# Design review: a minibinder against a Novosphingobium SGNH/GDSL hydrolase

The binder covers an arginine-rich helix, together with nearby strand and loop residues, on an SGNH/GDSL hydrolase family protein from an unclassified Novosphingobium. It is a 91-residue minibinder that faces this surface with its second and third helices.

Target sequence: MTACIDLGDSIADGVHAAGPGCLNLAHKGWSSARWYARYRTTRIEADRVVISLGSNDRGIDTAPQIEAIRAQIEAARVVWIIPACNARAARAVETLAARYGDATLRIRSLSPDRVHPTGREYRRLARRIDFLANSY

Starting binder sequence: SVRREIREKLEAILKQLEKSEVTYDNAKKALYRIEAVFDFADMNDLLDDKGKELADDLQDIIEEVEEKKVSPEEAKKKIIKLLNKAIKFFQ

This is the structural model for those sequences.
């Protein structure tokens, strides 16, 4: 079983860069629908999965996409980074995470583009994820 | 209350830091525990502008310690000062 996977969009990619070298299935600019289309037949199995999706879901409904994605994941721990720039996506993520008992993390500090964490914030998120994974 | 729980966690971190050896590892352990407490406070919507200022101060100290820009002794002093401010904030 893979120890950890980071998946989703550019925010997951940024967390990956600040993290411990998980398998990187993050792609800058991808919507939840695009991610699902690429990986819908890929087995996602790990001790820990970190997910950032929804920031790029312009004009699509995030909920059914992330539901399909979450259903293909087998992990002891799943951590969602809640998109700060898309309230509909954020609600979909929170609802789904609550249903599965997954953890969520808010982005506290945004760069000037109001979408991406600052560099400092990426490091905070990576530390927080590592702390959550090791608190058992 | 949630504020009391947070204050008690911070007080426990302070007590443990005061007992521990003065090392970078122990400074980092304390800082990461404080960071987890601030994240908990944030999730409970307890960080107003002053609370966010303290969170920024925390991040400054973490960076200084991780980059070894301050001695372990100086780090301990900065961490205790931050803890005392945070404990007062969550009264």
């Amino acid at each position: 079983m893979t120890a950890c996977i980071d998946l989703g969009d550019s925010i997951a990619d940024g967390v990956h860069a600040a993290g411990p070298g998980c398998l990187n299935l993050a792609h800058k600019g991808w919507s939840s629908a695009r991610w699902y289309a690429r990986y819908r037949t890929t087995r996602i199995e790990a001790d820990r999965v970190v997910i950032s999706l929804g920031s790029n879901d312009r004009g699509i409904d995030t909920a059914p996409q992330i539901e399909a994605i979450r259903a293909q994941i087998e992990a002891a721990r799943v951590v969602w980074i809640i998109p700060a720039c898309n309230a509909r996506a954020a609600r979909a993520v929170e609802t789904l995470a609550a249903r599965y008992g997954d953890a969520t993390l808010r982005i506290r500090s945004l760069s000037p583009d109001r979408v991406h964490p600052t560099g400092r914030e990426y490091r905070r998120l990576a530390r927080r994820i590592d702390f959550l994974a090791n608190s058992y | 209350s949630v504020r009391r729980e947070i204050r008690e966690k911070l007080e426990a971190i302070l007590k443990q830091l005061e007992k521990s050896e003065v090392t970078y590892d122990n400074a980092k352990k304390a800082l990461y525990r404080i960071e987890a407490v601030f994240d908990f406070a944030d999730m409970n919507d307890l960080l107003d502008d002053k609370g966010k200022e303290l969170a920024d101060d925390l991040q400054d100290i973490i960076e200084e310690v991780e980059e070894k820009k301050v001695s372990p002794e100086e780090a301990k002093k900065k961490i205790i000062k931050l803890l005392n401010k945070a404990i007062k904030f969550f009264q």

All structures and binding changes described here come from computational prediction, not from laboratory measurement. Each variant makes one change to the parent sequence, meaning the best design up to that point, and is judged against it.

## 1. A to N at position 55

The binder's A55, on helix 3, only grazes the target's R108. With asparagine in its place, predicted affinity falls sharply, and the change is dropped. The model cannot place this variant reliably, so there are no new contacts to read. The position may have too little room for a larger side chain.

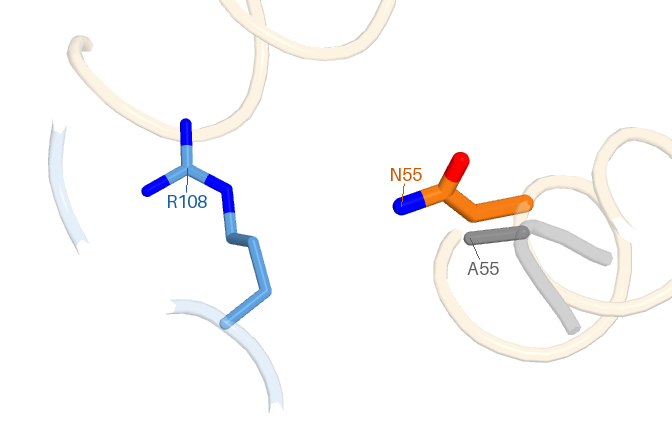
A to N at position 55 beside the target's R108, with the old side chain in gray, the new one in orange and target residues in blue. Each close-up shows one of several predicted models, with close polar atoms joined by dashes; the text follows the consensus of the predictions, so the two can differ.

## 2. Q to F at position 59

Q59, on binder helix 3, rests against the target's R120 and R124 and hydrogen-bonds to R127. Computed binding is about the same with phenylalanine, so the parent sequence stands. The ring keeps the packing but cannot make the hydrogen bond. Either that bond contributes little, or the broader aromatic surface compensates for it.

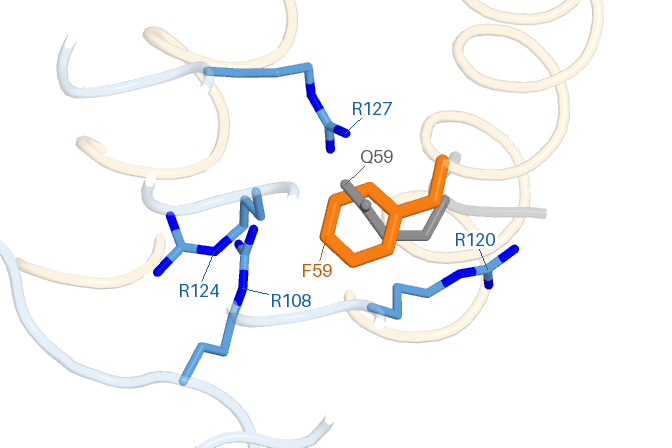
Q to F at position 59, with the target's R108, R120, R124 and R127.

## 3. M to K at position 43

M43, at the end of binder helix 2, makes only glancing contact with the target's T104 and R106. The lysine variant comes out ahead in the prediction and becomes the parent sequence. K43 hydrogen-bonds to both the backbone and side chain of T104, while its own backbone bonds to R106. The gain probably comes from replacing a loose nonpolar contact with polar bonds to the target's strand.

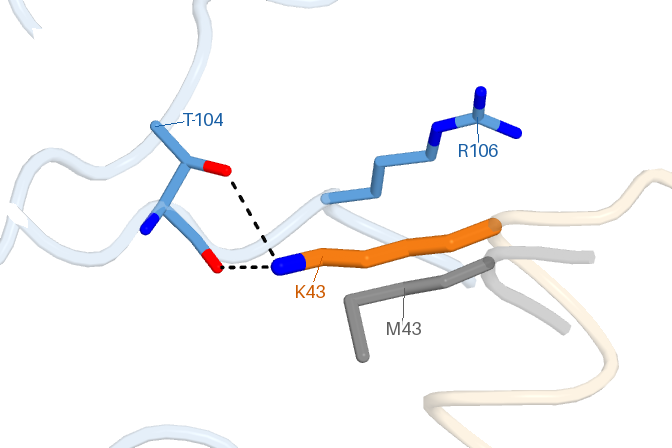
M to K at position 43, with the target's T104 and R106.

## 4. D to S at position 56

On helix 3, the binder's D56 just brushes the target's R120. The predicted effect of serine is negative, and aspartate stays. No dependable model of the complex emerges. Losing a negative charge near an arginine could matter in this parent sequence, but the contacts do not establish a cause.

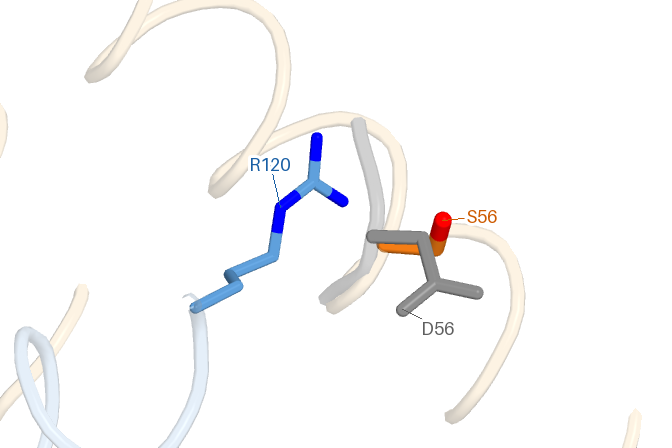
D to S at position 56, near the target's R120.

## 5. R to H at position 33

R33, on binder helix 2, lies against the target's F131. Computed binding goes up with histidine, and the change is carried forward. H33 lies against the same ring, so the contacts alone do not explain the gain. A compact, mostly neutral ring may suit F131 while removing a positive charge that faces a positive surface.

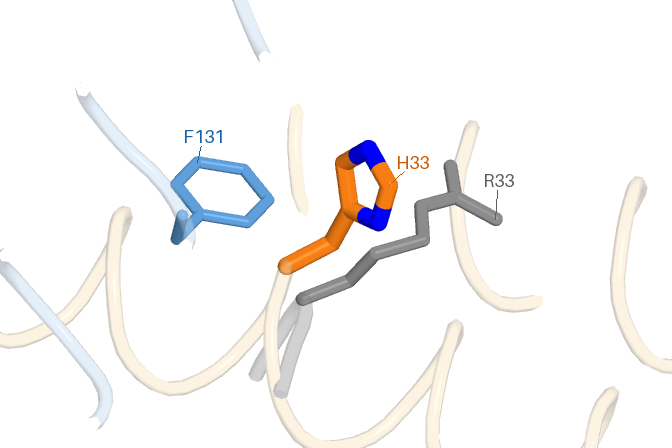
R to H at position 33, with the target's F131.

## 6. I to D at position 62

The binder's I62, on helix 3, packs against the target's R127. Aspartate comes out behind in the prediction and is not kept.

D62 still meets R127, but the surrounding interface shifts. The binder's E35 trades its salt bridge to R127 for bridges to the target's R108 and R124, and its D42 gains one to R106. Meanwhile, the binder's Y32 and H33 lose their packing against R127 and F131, respectively. A nonpolar residue at position 62 likely supports this packed region in a way the added charge pairs cannot replace.

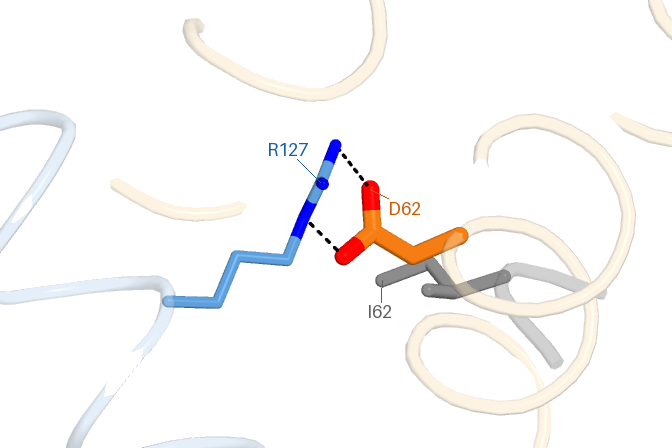
I to D at position 62, with the target's R127.

## 7. A to V at position 55

Valine replaces the binder's A55, which sits at the edge of contact with the target's R108. Computed binding goes down steeply, so alanine remains. The variant has no reliable bound arrangement. Since polar asparagine and nonpolar valine both fare badly, size is a likelier cause than polarity, although both also favor helices less than alanine does.

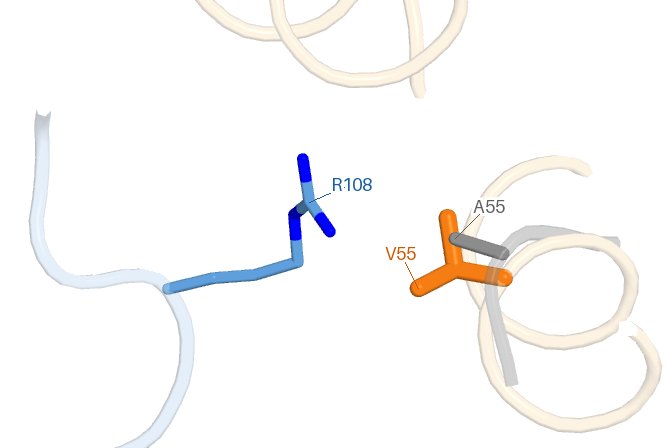
A to V at position 55, near the target's R108.

## 8. K to F at position 43

The binder's K43 hydrogen-bonds to the target's T104 and, through its backbone, to R106. Phenylalanine has a strongly negative predicted effect and is discarded. The model finds no convincing placement for this variant. A plausible reading is that the bulky ring fits poorly beside the strand and has no donor group to offer T104.

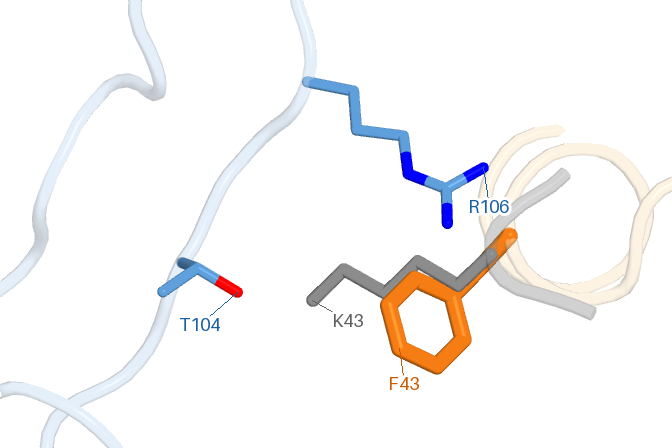
K to F at position 43, with the target's T104 and R106.

## 9. E to K at position 66

In this parent sequence, E66 on helix 3 only lightly contacts the target's R127. The lysine variant comes out far behind in the prediction, and glutamate is retained. The modelled complex is too uncertain to show new contacts. Reversing the charge probably creates repulsion with R127, which can act even without close contact.

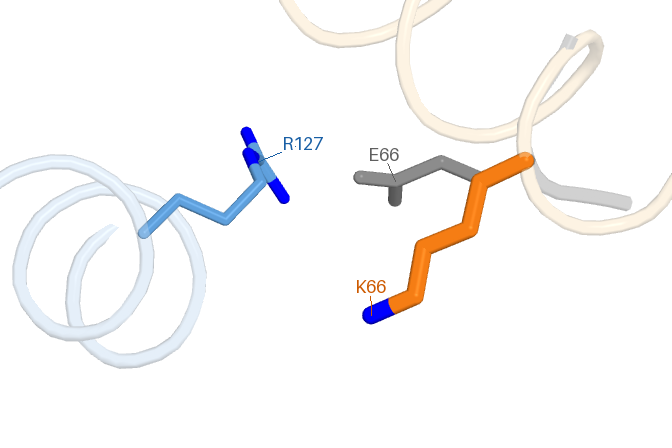
E to K at position 66, near the target's R127.

## 10. E to D at position 35

E35, on binder helix 2, forms a salt bridge with the target's R127 and leans on R128. Predicted affinity rises substantially with aspartate, making this variant the parent sequence.

D35 takes different partners on the target: it forms salt bridges with R108 and R124, packs against R124 and makes a backbone hydrogen bond to R108. Elsewhere, the binder's K43 now packs against R106 and its E66 bridges to R127, while its A36 and D39 lose packing against F131 and R128, respectively. The charge is unchanged, so the benefit is probably geometric, with the shorter acid fitting better between R108 and R124.

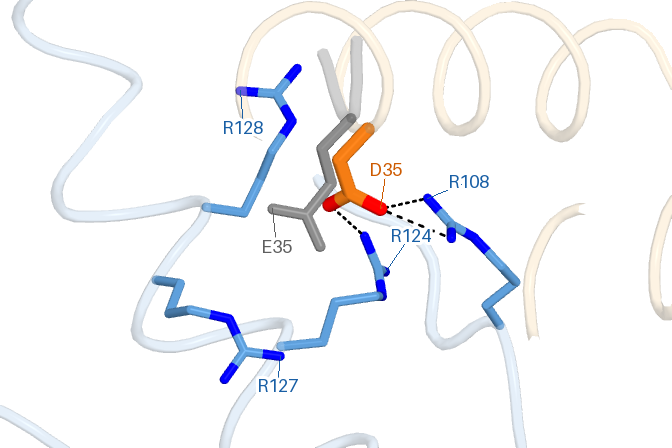
E to D at position 35, with the target's R108, R124, R127 and R128.

## 11. K to R at position 52

K52, on binder helix 3, has no consistent contact with the target. The predicted effect of arginine is neutral, and lysine stays. R52 reaches the backbone of the target's R108 with a hydrogen bond. The cost of holding a long, flexible side chain in place may cancel that benefit.

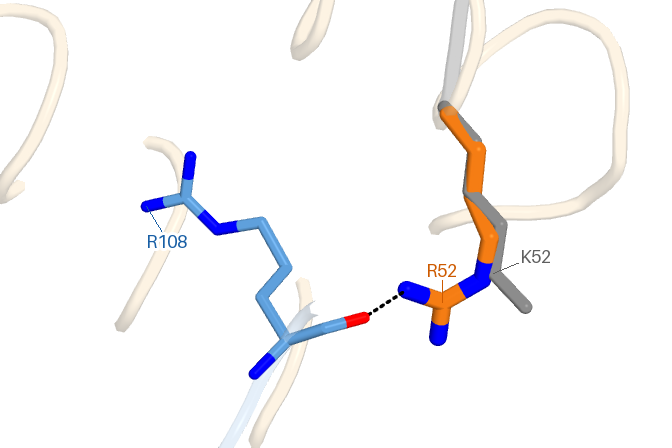
K to R at position 52, with the target's R108.

## 12. Y to F at position 32

The ring of Y32, on binder helix 2, sits against the target's R127 and F131. Predicted affinity falls with phenylalanine, so the change is set aside. F32 keeps both contacts, and the binder's E66 gains packing against R127. However, the binder's Q59 loses its hydrogen bond to R127, and its E63 loses a salt bridge to the target's R123. The tyrosine hydroxyl may help organize these neighboring polar contacts indirectly.

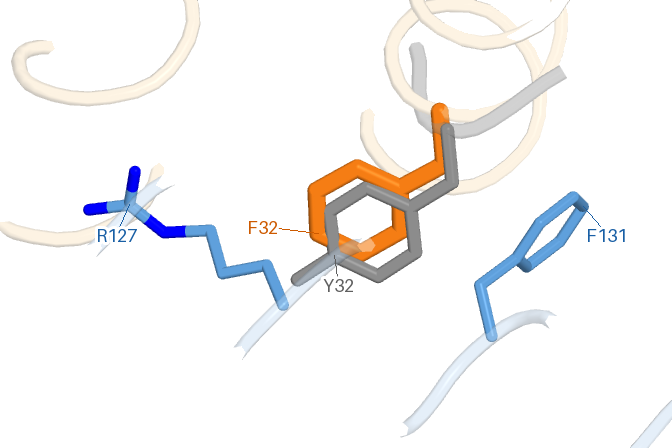
Y to F at position 32, with the target's R127 and F131.

## 13. D to S at position 56

This change recurs in a parent sequence that now carries H33 and D35, where D56 still only skims the target's R120. Computed binding holds roughly level, and aspartate is kept. S56 hydrogen-bonds to R120, which may offset the lost charge. The contrast with variant 4 suggests that the effect of a change depends on the rest of the interface.

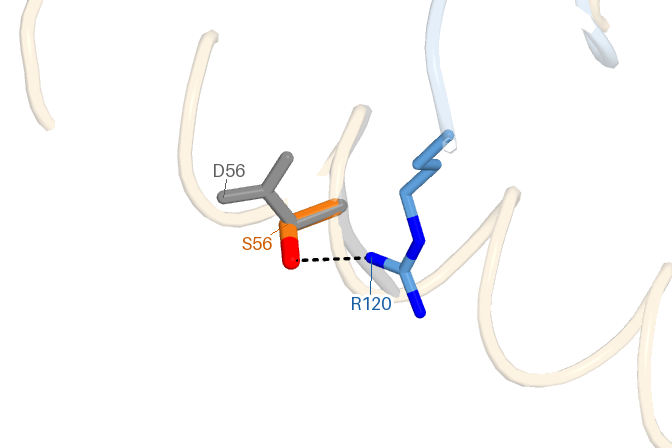
D to S at position 56, with the target's R120.

## 14. K to E at position 29

K29, on binder helix 2, has marginal contact with the target's F131. Glutamate leaves predicted affinity essentially unchanged and is not adopted. E29 is just as loosely associated with F131. Extra negative charge seems to offer little at a peripheral position where it finds no arginine partner.

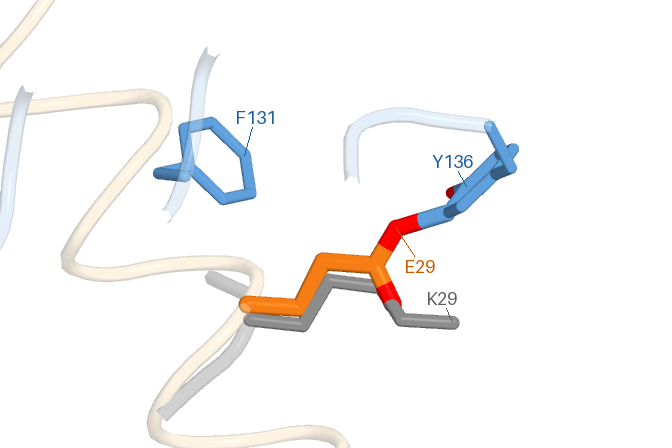
K to E at position 29, with the target's F131 and Y136.

## 15. I to V at position 62

Valine shortens the binder's I62, which rests on the target's R127. The variant comes out about even in the prediction, so isoleucine remains. V62 preserves the contact with R127. Taken with the aspartate result, this suggests that nonpolar character matters more here than exact size.

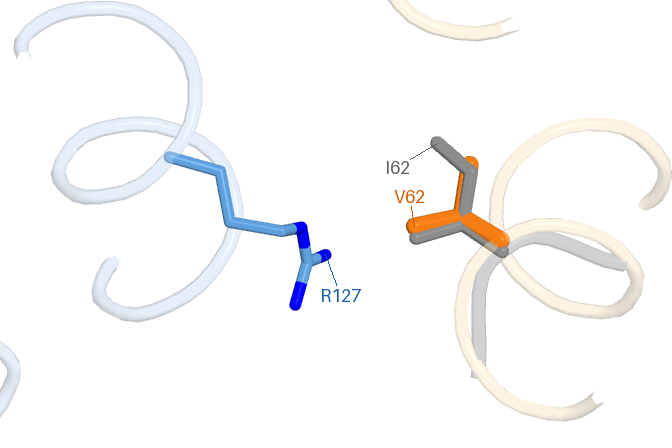
I to V at position 62, with the target's R127.

## 16. K to P at position 43

The binder's K43 hydrogen-bonds to the backbone and side chain of the target's T104 and lies along R106. With proline, computed binding goes down, and lysine is retained.

P43 still packs against R106 but loses the bonds to T104. The backbone hydrogen bonding to R106 moves from the binder's D42 to its D39 and A41, and its D45 loses the salt bridge to that arginine. The binder's H33 also picks up contact with the target's Y136. Proline probably reshapes the helix end, and the new contacts appear not to repay the lost ones.

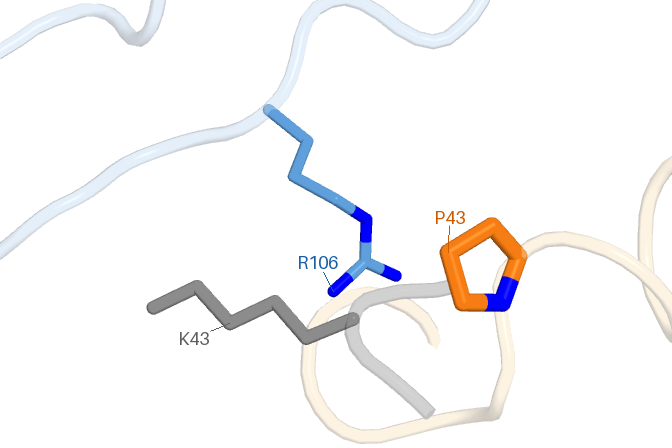
K to P at position 43 beside the target's R106, with the old binder laid onto the new pose.

## The resulting design and what the target favors

The best design is variant 10, which combines R to H at position 33, E to D at position 35 and M to K at position 43. It comes out far ahead of the starting binder in the prediction, and its interface is modelled with confidence.

Final binder sequence: SVRREIREKLEAILKQLEKSEVTYDNAKKALYHIDAVFDFADKNDLLDDKGKELADDLQDIIEEVEEKKVSPEEAKKKIIKLLNKAIKFFQ

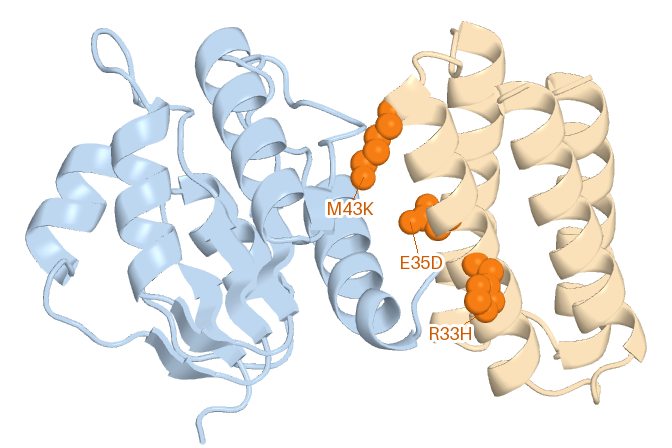
The whole final complex, with the target in pale blue, the binder in pale orange and the side chains that differ from the start as orange spheres.

The predictions favor a binder whose acidic side chains are placed to meet the target's arginines. On helix 2, D35 pairs with R108 and R124, where aspartate does much better than glutamate, and D39 reaches those arginines and R128. The binder's D42 and D45 pair with R106. On helix 3, D60 meets R120, E63 meets R120 and R123, and E66 meets R127. Among these acids, only positions 35 and 66 are varied, so the case for the others rests on modelled contacts.

Beside the target's T104, the predictions prefer a hydrogen-bond donor at binder position 43, with lysine ahead of methionine, phenylalanine and proline. Around the target's R127 and F131, they favor tyrosine at binder position 32, histidine over arginine at 33, and nonpolar isoleucine or valine at 62. Position 59 accepts either glutamine or phenylalanine against the target's R120 and R124, and the changes tried at 29 and 52 make little predicted difference.

The computed results argue most strongly against enlarging the binder's A55, placing a positive charge at 66 or putting an aromatic ring at 43. They also disfavor proline at 43, aspartate at 62 and removal of the hydroxyl at 32. Serine at 56 is neutral at best, so aspartate is the safer choice there.